# Nanobody variants against a bacterial DUF2835 protein

The target was a small bacterial protein of the DUF2835 family. Its modelled binding site combined nonpolar and charged residues from β-strands, a helix and a loop.

Target sequence: MKQFTFRLSLSHDEVMLMYQGHAKRLVVRSEQGLTLELGIEKIRPFVAISGVHGYFRLKTQDDYRFISLERIN

Starting nanobody (VHH): EVQLVESGGGLVQPGGSLRLSCAASGFTISSYYMSWVRQAPGKGLEWIGRISYSGSTTYNPSLKSLVTISRDNSKNTLYLQMNSLRAEDTATYYCARNTPSGTVMFMWGQGTTVTVSS

Structures and outcomes alike were computed, not measured, with each effect drawn from a comparison of predicted interfaces. Every mutant was made from the best design so far, called the template, and judged against it. Swaps always refer to the binder, and numbering runs sequentially along each chain instead of following an antibody scheme.

## 1. F106M/M107L

Two CDR3 neighbours changed, Phe106 to methionine and Met107 to leucine. Their original contacts were unknown because the starting design could not be placed reliably on the target. The mutant came out about level in the prediction, and the template stayed. Its placement was also uncertain, so these nonpolar swaps could not be interpreted structurally.

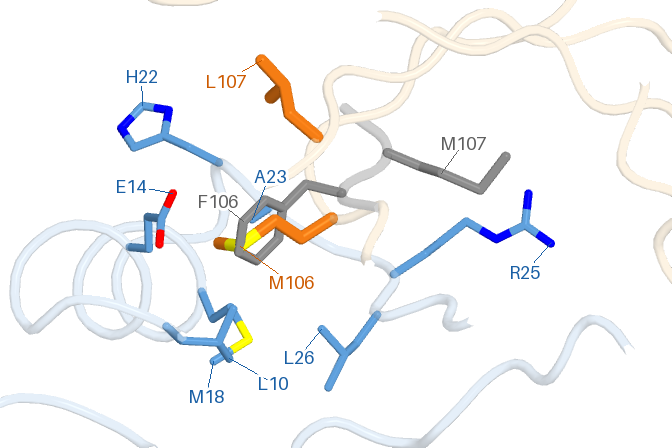
F106M/M107L is shown with old side chains in gray, new ones in orange, and target residues including Leu10, Met18 and His22 in blue. Throughout, dashed lines are the polar contacts of just the one model drawn; some don't hold up in repeat predictions, and the text doesn't count them.

## 2. M105E/M107Y

In CDR3, Met105 became a charged glutamate and Met107 an aromatic tyrosine; neither methionine had assignable contacts. The pair was expected to hurt binding. With no dependable pose, neither the cause nor the responsible swap could be identified.

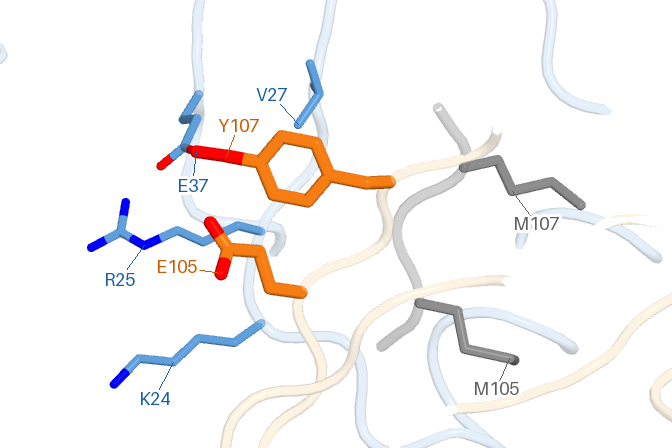
M105E/M107Y appears near target Lys24, Arg25, Val27 and Glu37, with the old binder laid onto the new pose.

## 3. S52N/M105E

Glutamate at 105 was next paired with asparagine in place of CDR2 Ser52, whose partners were likewise unknown. This mutant was predicted to bind worse. Its position on the target remained unresolved. Sharing M105E with the previous mutant cast suspicion on that swap without isolating it.

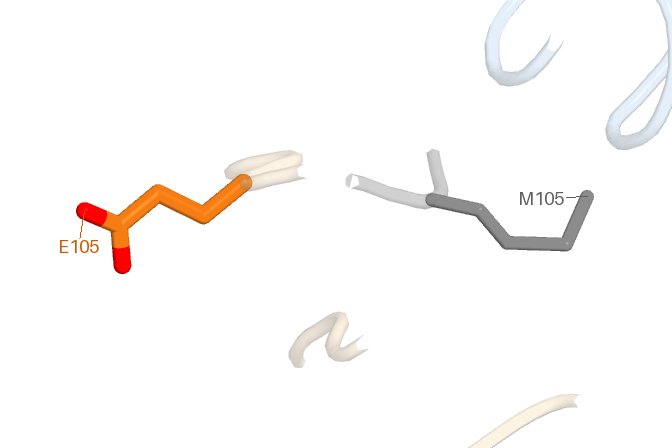
M105E is shown with the old binder laid onto the new pose and no target residue close enough to draw.

## 4. F106L

Phe106 in CDR3, still without defined contacts, was changed to leucine alone. The mutant came out ahead in the prediction and became the template. The complex now had a credible pose, with Leu106 nestled against target Glu14, Met18, Ala23 and Leu26. A compact, branched side chain probably fitted this largely nonpolar patch beside the helix better than a rigid ring.

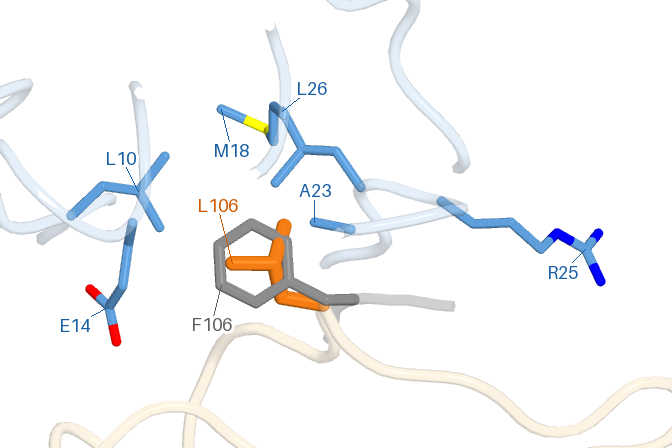
F106L is drawn among target residues including Glu14, Met18, Ala23 and Leu26.

## 5. P100E

CDR3 Pro100, which only grazed target Glu14, was replaced by glutamate. The swap was predicted to stabilize the complex greatly and was carried forward.

The backbone of Glu100 hydrogen-bonded to Glu14, despite the two negative charges lying close together. Binder Thr103 gained packing against target Arg7 and a hydrogen bond to the Ser9 backbone, while binder Val104 reached target Leu10. Binder Leu106 lost touch with target Leu26. Proline lacks a backbone NH and restricts loop shape, so its removal may have mattered more than the added charge.

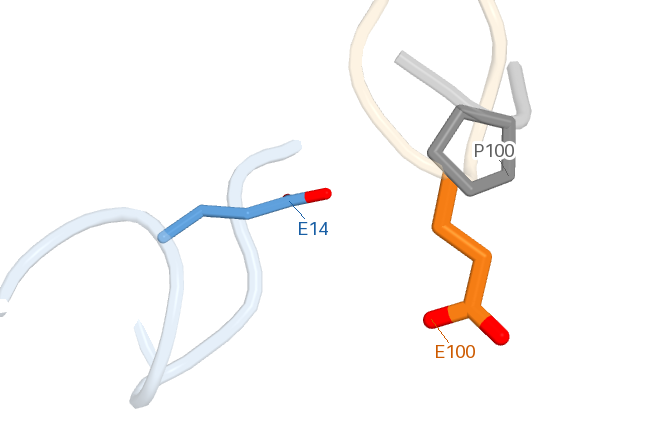
P100E is shown beside target Glu14.

## 6. M105E

In the new template, CDR3 Met105 lay against target Val27 and Val28, and its backbone hydrogen-bonded to that of Val27. Glutamate was now tested here alone. The mutant fell far behind in the prediction and no longer had a reliable pose. Burying a carboxylate against two valines would probably cost it water without supplying a partner.

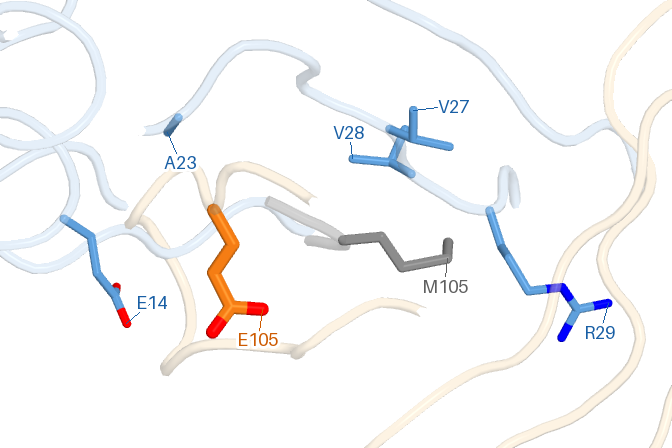
M105E is laid onto the earlier design's pose, with target residues including Val27, Val28 and Arg29.

## 7. M105D

Aspartate, a shorter acid, took the place of Met105 on target Val27 and Val28. Binding was predicted to be much worse. No trustworthy placement emerged, consistent with this stretch of strand preferring a nonpolar partner with some reach.

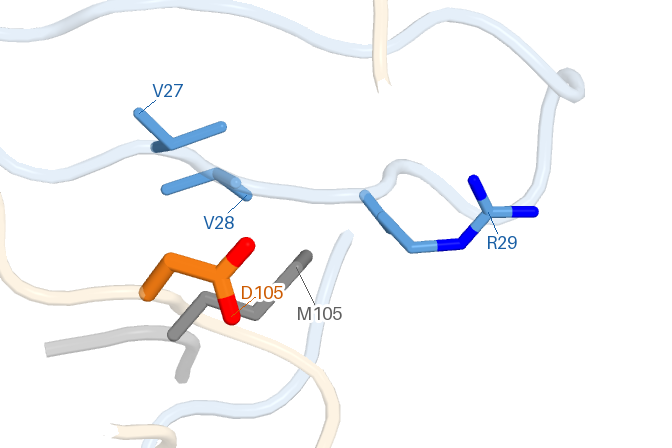
M105D appears with target Val27, Val28 and Arg29.

## 8. M105Y

Met105, the partner of the same two target valines, was exchanged for tyrosine. This swap was expected to hurt badly. The binder again lacked a settled position, so charge could not be the only issue. The broad ring may have been unable to fit where a flexible chain could.

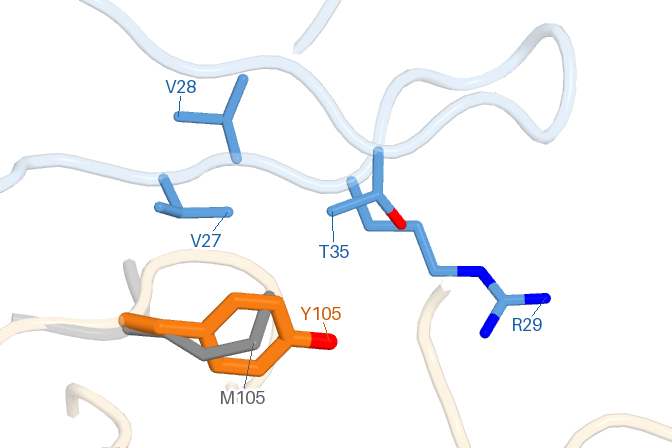
M105Y is drawn with target Val27, Val28, Arg29 and Thr35.

## 9. M105L

Leucine, nonpolar and similar in size, replaced Met105 alongside target Val27 and Val28. It was predicted to destabilize the complex severely. Even this conservative swap left the pose uncertain. Together, the replacements suggested that the site needed methionine's slender, unbranched shape as well as its hydrophobicity.

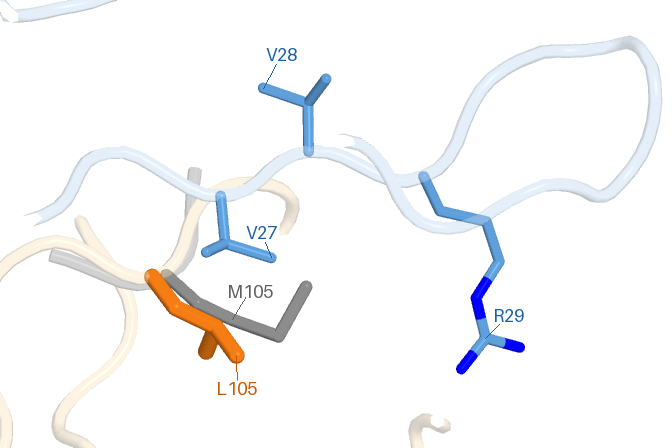
M105L is shown next to target Val27, Val28 and Arg29.

## 10. M107T

Met107, at the end of CDR3, rested on target loop residues His22 and Ala23 and was changed to threonine. The mutant came out behind in the prediction. Thr107 hydrogen-bonded to the backbone of target Lys24 and Arg25, but binder Ser101 and Thr103 lost their bonds to target Ser9. The short polar residue seemed to shift the binder, gaining contacts at one end of CDR3 at the other's expense.

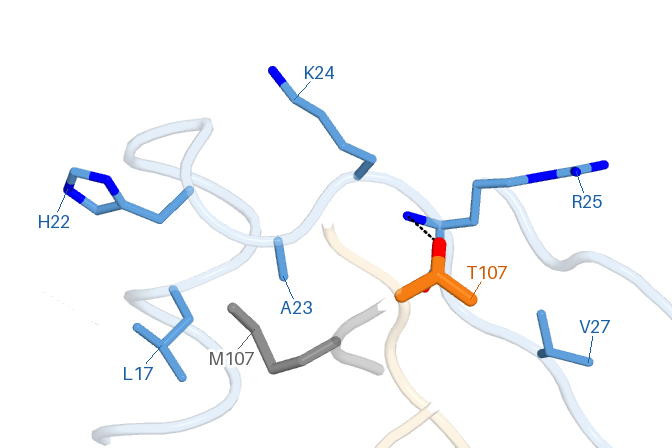
M107T appears with target residues including His22, Ala23, Lys24 and Arg25.

## 11. S101L

CDR3 Ser101, whose hydroxyl bonded to the backbone of target Ser9, became leucine. The mutant was predicted to bind far worse. Leu101 found no lasting partner, and the bond from binder Glu100 to target Glu14 also disappeared. New contacts formed at target Arg29 and Glu37, suggesting that the loop slipped without its small polar anchor.

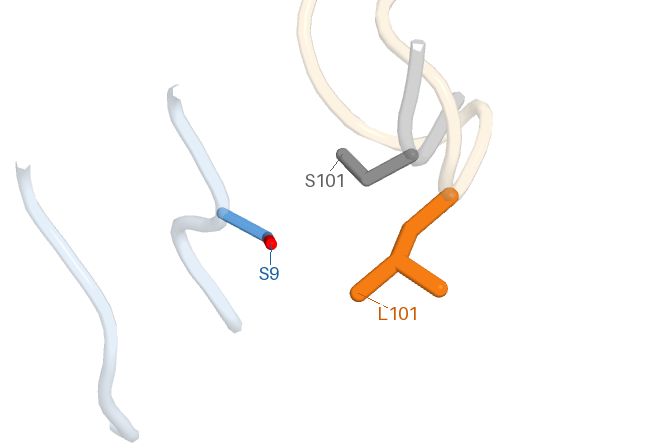
S101L is shown beside target Ser9.

## 12. T99E/M105F

CDR3 Thr99, which touched target Leu10 and Glu14, became glutamate, while Met105, on target Val27 and Val28, became phenylalanine. Together the swaps were expected to hurt greatly. No reliable pose remained. Losing methionine could have been enough, although an acid near Glu14 may have added repulsion.

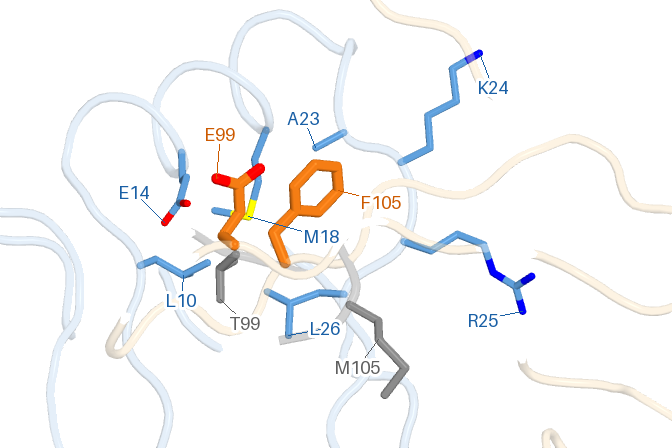
T99E/M105F is laid onto the earlier design's pose, with target residues including Leu10, Glu14, Met18 and Leu26.

## 13. T99K

Lysine replaced Thr99 next to target Leu10 and Glu14. This mutant finished far behind the template in the prediction. Lys99 formed a salt bridge with Glu14 and a hydrogen bond to the target Ser9 backbone, but binder Glu100 and Ser101 lost their own bonds to those residues. The long side chain apparently displaced interactions worth more than the ones it made.

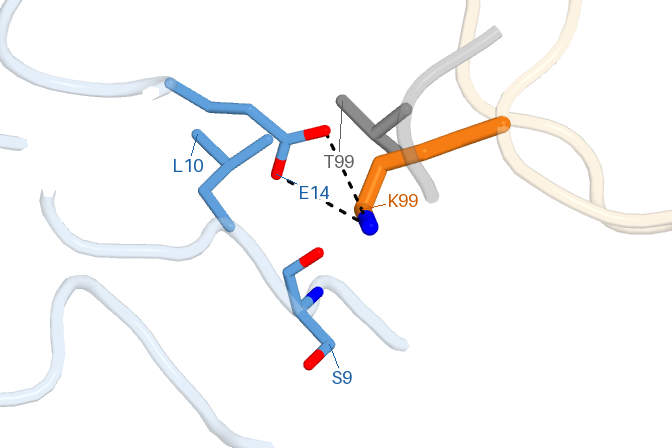
T99K is drawn with target Ser9, Leu10 and Glu14.

## 14. T58E/T99S

CDR2 Thr58, which had no persistent target contact, became glutamate, and Thr99, against target Leu10 and Glu14, was trimmed to serine. The pair was predicted to stabilize the complex, and both swaps entered the template.

Glu58 formed a salt bridge with target Arg29, while Ser99 only brushed target Ser9, Leu10 and Glu14. Binder Ser101 and Met105 gained packing against target Ser9 and Arg29, respectively. The new acid may have offset repulsion between Arg29 and binder Arg50, now close by, and serine may have let CDR3 settle. Neither swap was tested alone, so the credit could not be divided.

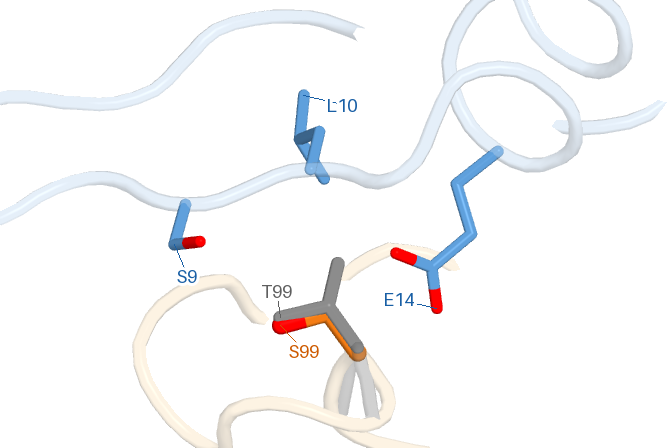
T99S is shown with target Ser9, Leu10 and Glu14.

## 15. V104I

CDR3 Val104 sat among target Leu8, Leu10 and Leu26 and was enlarged by one carbon to isoleucine. The mutant was predicted to bind worse. Ile104 kept those partners and reached target Val28, but binder Thr103 lost its contacts with target Arg7 and Ser9. The extra bulk probably nudged the adjacent part of CDR3 off the strand.

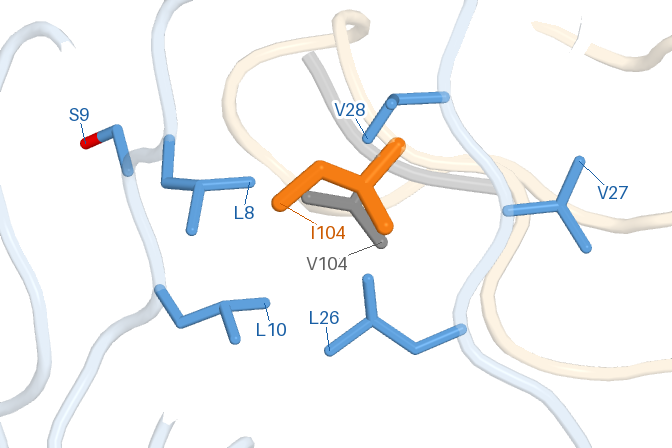
V104I appears among target residues including Leu8, Leu10, Leu26 and Val28.

## 16. E58D/M107Y

Glu58, salt-bridged to target Arg29, was shortened to aspartate, and Met107, on target His22 and Ala23, became tyrosine. The prediction put this mutant behind the template. Asp58 made no consistent contact, and Tyr107 merely skimmed target Leu17. The acid may have been too short and the ring ill-suited to the target loop; either could have explained the decline.

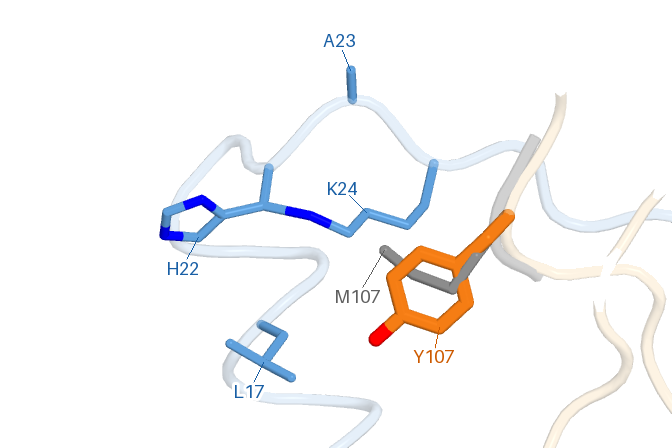
M107Y is drawn with target Leu17, His22, Ala23 and Lys24.

## 17. V104L

Leucine replaced Val104 in the cluster of target Leu8, Leu10 and Leu26. The swap was predicted to destabilize the complex strongly. Leu104 touched the same leucines, while binder Met105 lost its packing against target Arg29. The contacts did not explain so large an effect, though a snug fit for the smaller, β-branched valine would agree with the isoleucine result.

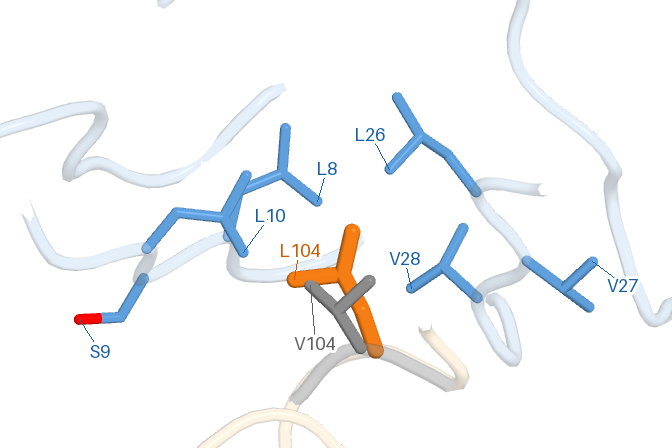
V104L is shown among target residues including Leu8, Leu10 and Leu26.

## 18. V104Q/M105L

Val104, among the target leucines, became glutamine, and Met105, spanning target Val27 to Arg29, became leucine. The combination was expected to hurt severely. Gln104 hydrogen-bonded to the backbone of target Arg7 and Ser9, but Leu105 held only Val27, and binder Trp47 lost its bond to target Thr35. A polar group among leucines and thinner packing at 105 were both plausible causes, and M105L had already fared very poorly alone.

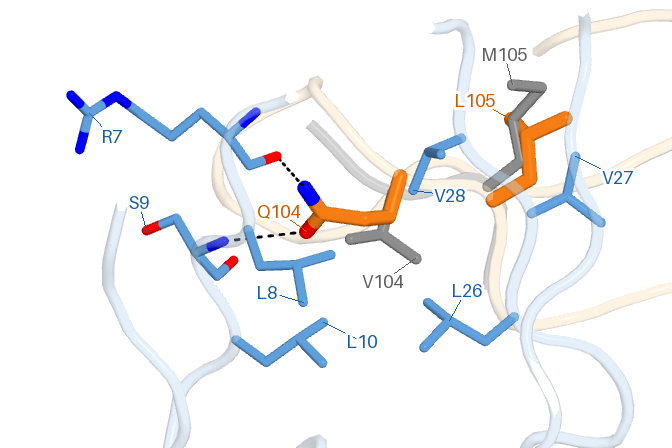
V104Q/M105L appears with target residues including Arg7, Ser9, Leu26 and Val27.

## The best design and what the predictions favored

The best design was mutant 14, which carried T58E/T99S/P100E/F106L. It was predicted to bind far better than the starting nanobody, with a confidently modelled interface.

Final sequence: EVQLVESGGGLVQPGGSLRLSCAASGFTISSYYMSWVRQAPGKGLEWIGRISYSGSTEYNPSLKSLVTISRDNSKNTLYLQMNSLRAEDTATYYCARNSESGTVMLMWGQGTTVTVSS

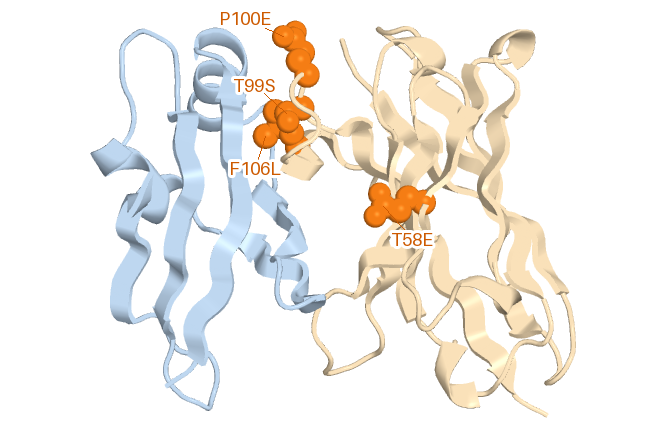
The whole final complex is shown with the target in pale blue, the binder in pale orange and side chains that differ from the start as orange spheres.

CDR3 carried most of the interface, and the predictions favored a closely fitted nonpolar run within it. This meant valine at 104 for the target's leucine cluster, methionine at 105 along target Val27 to Arg29, leucine at 106 beside the helix, and methionine at 107 on target His22 and Ala23. Binder framework residues Leu45, Trp47 and Trp108 added packing but were never varied.

Around that core, the predictions favored serine at 101 for the target Ser9 backbone, and glutamate over proline at 100, probably for the backbone bond to target Glu14. They also favored glutamate at 58, within reach of target Arg29, in combination with a small serine at 99.

They disfavored every tested replacement of Met105, larger side chains at 104, lysine at 99, leucine at 101 and threonine at 107. An added salt bridge or hydrogen bond was not expected to help when it came at the cost of CDR3's existing hold on target Ser9.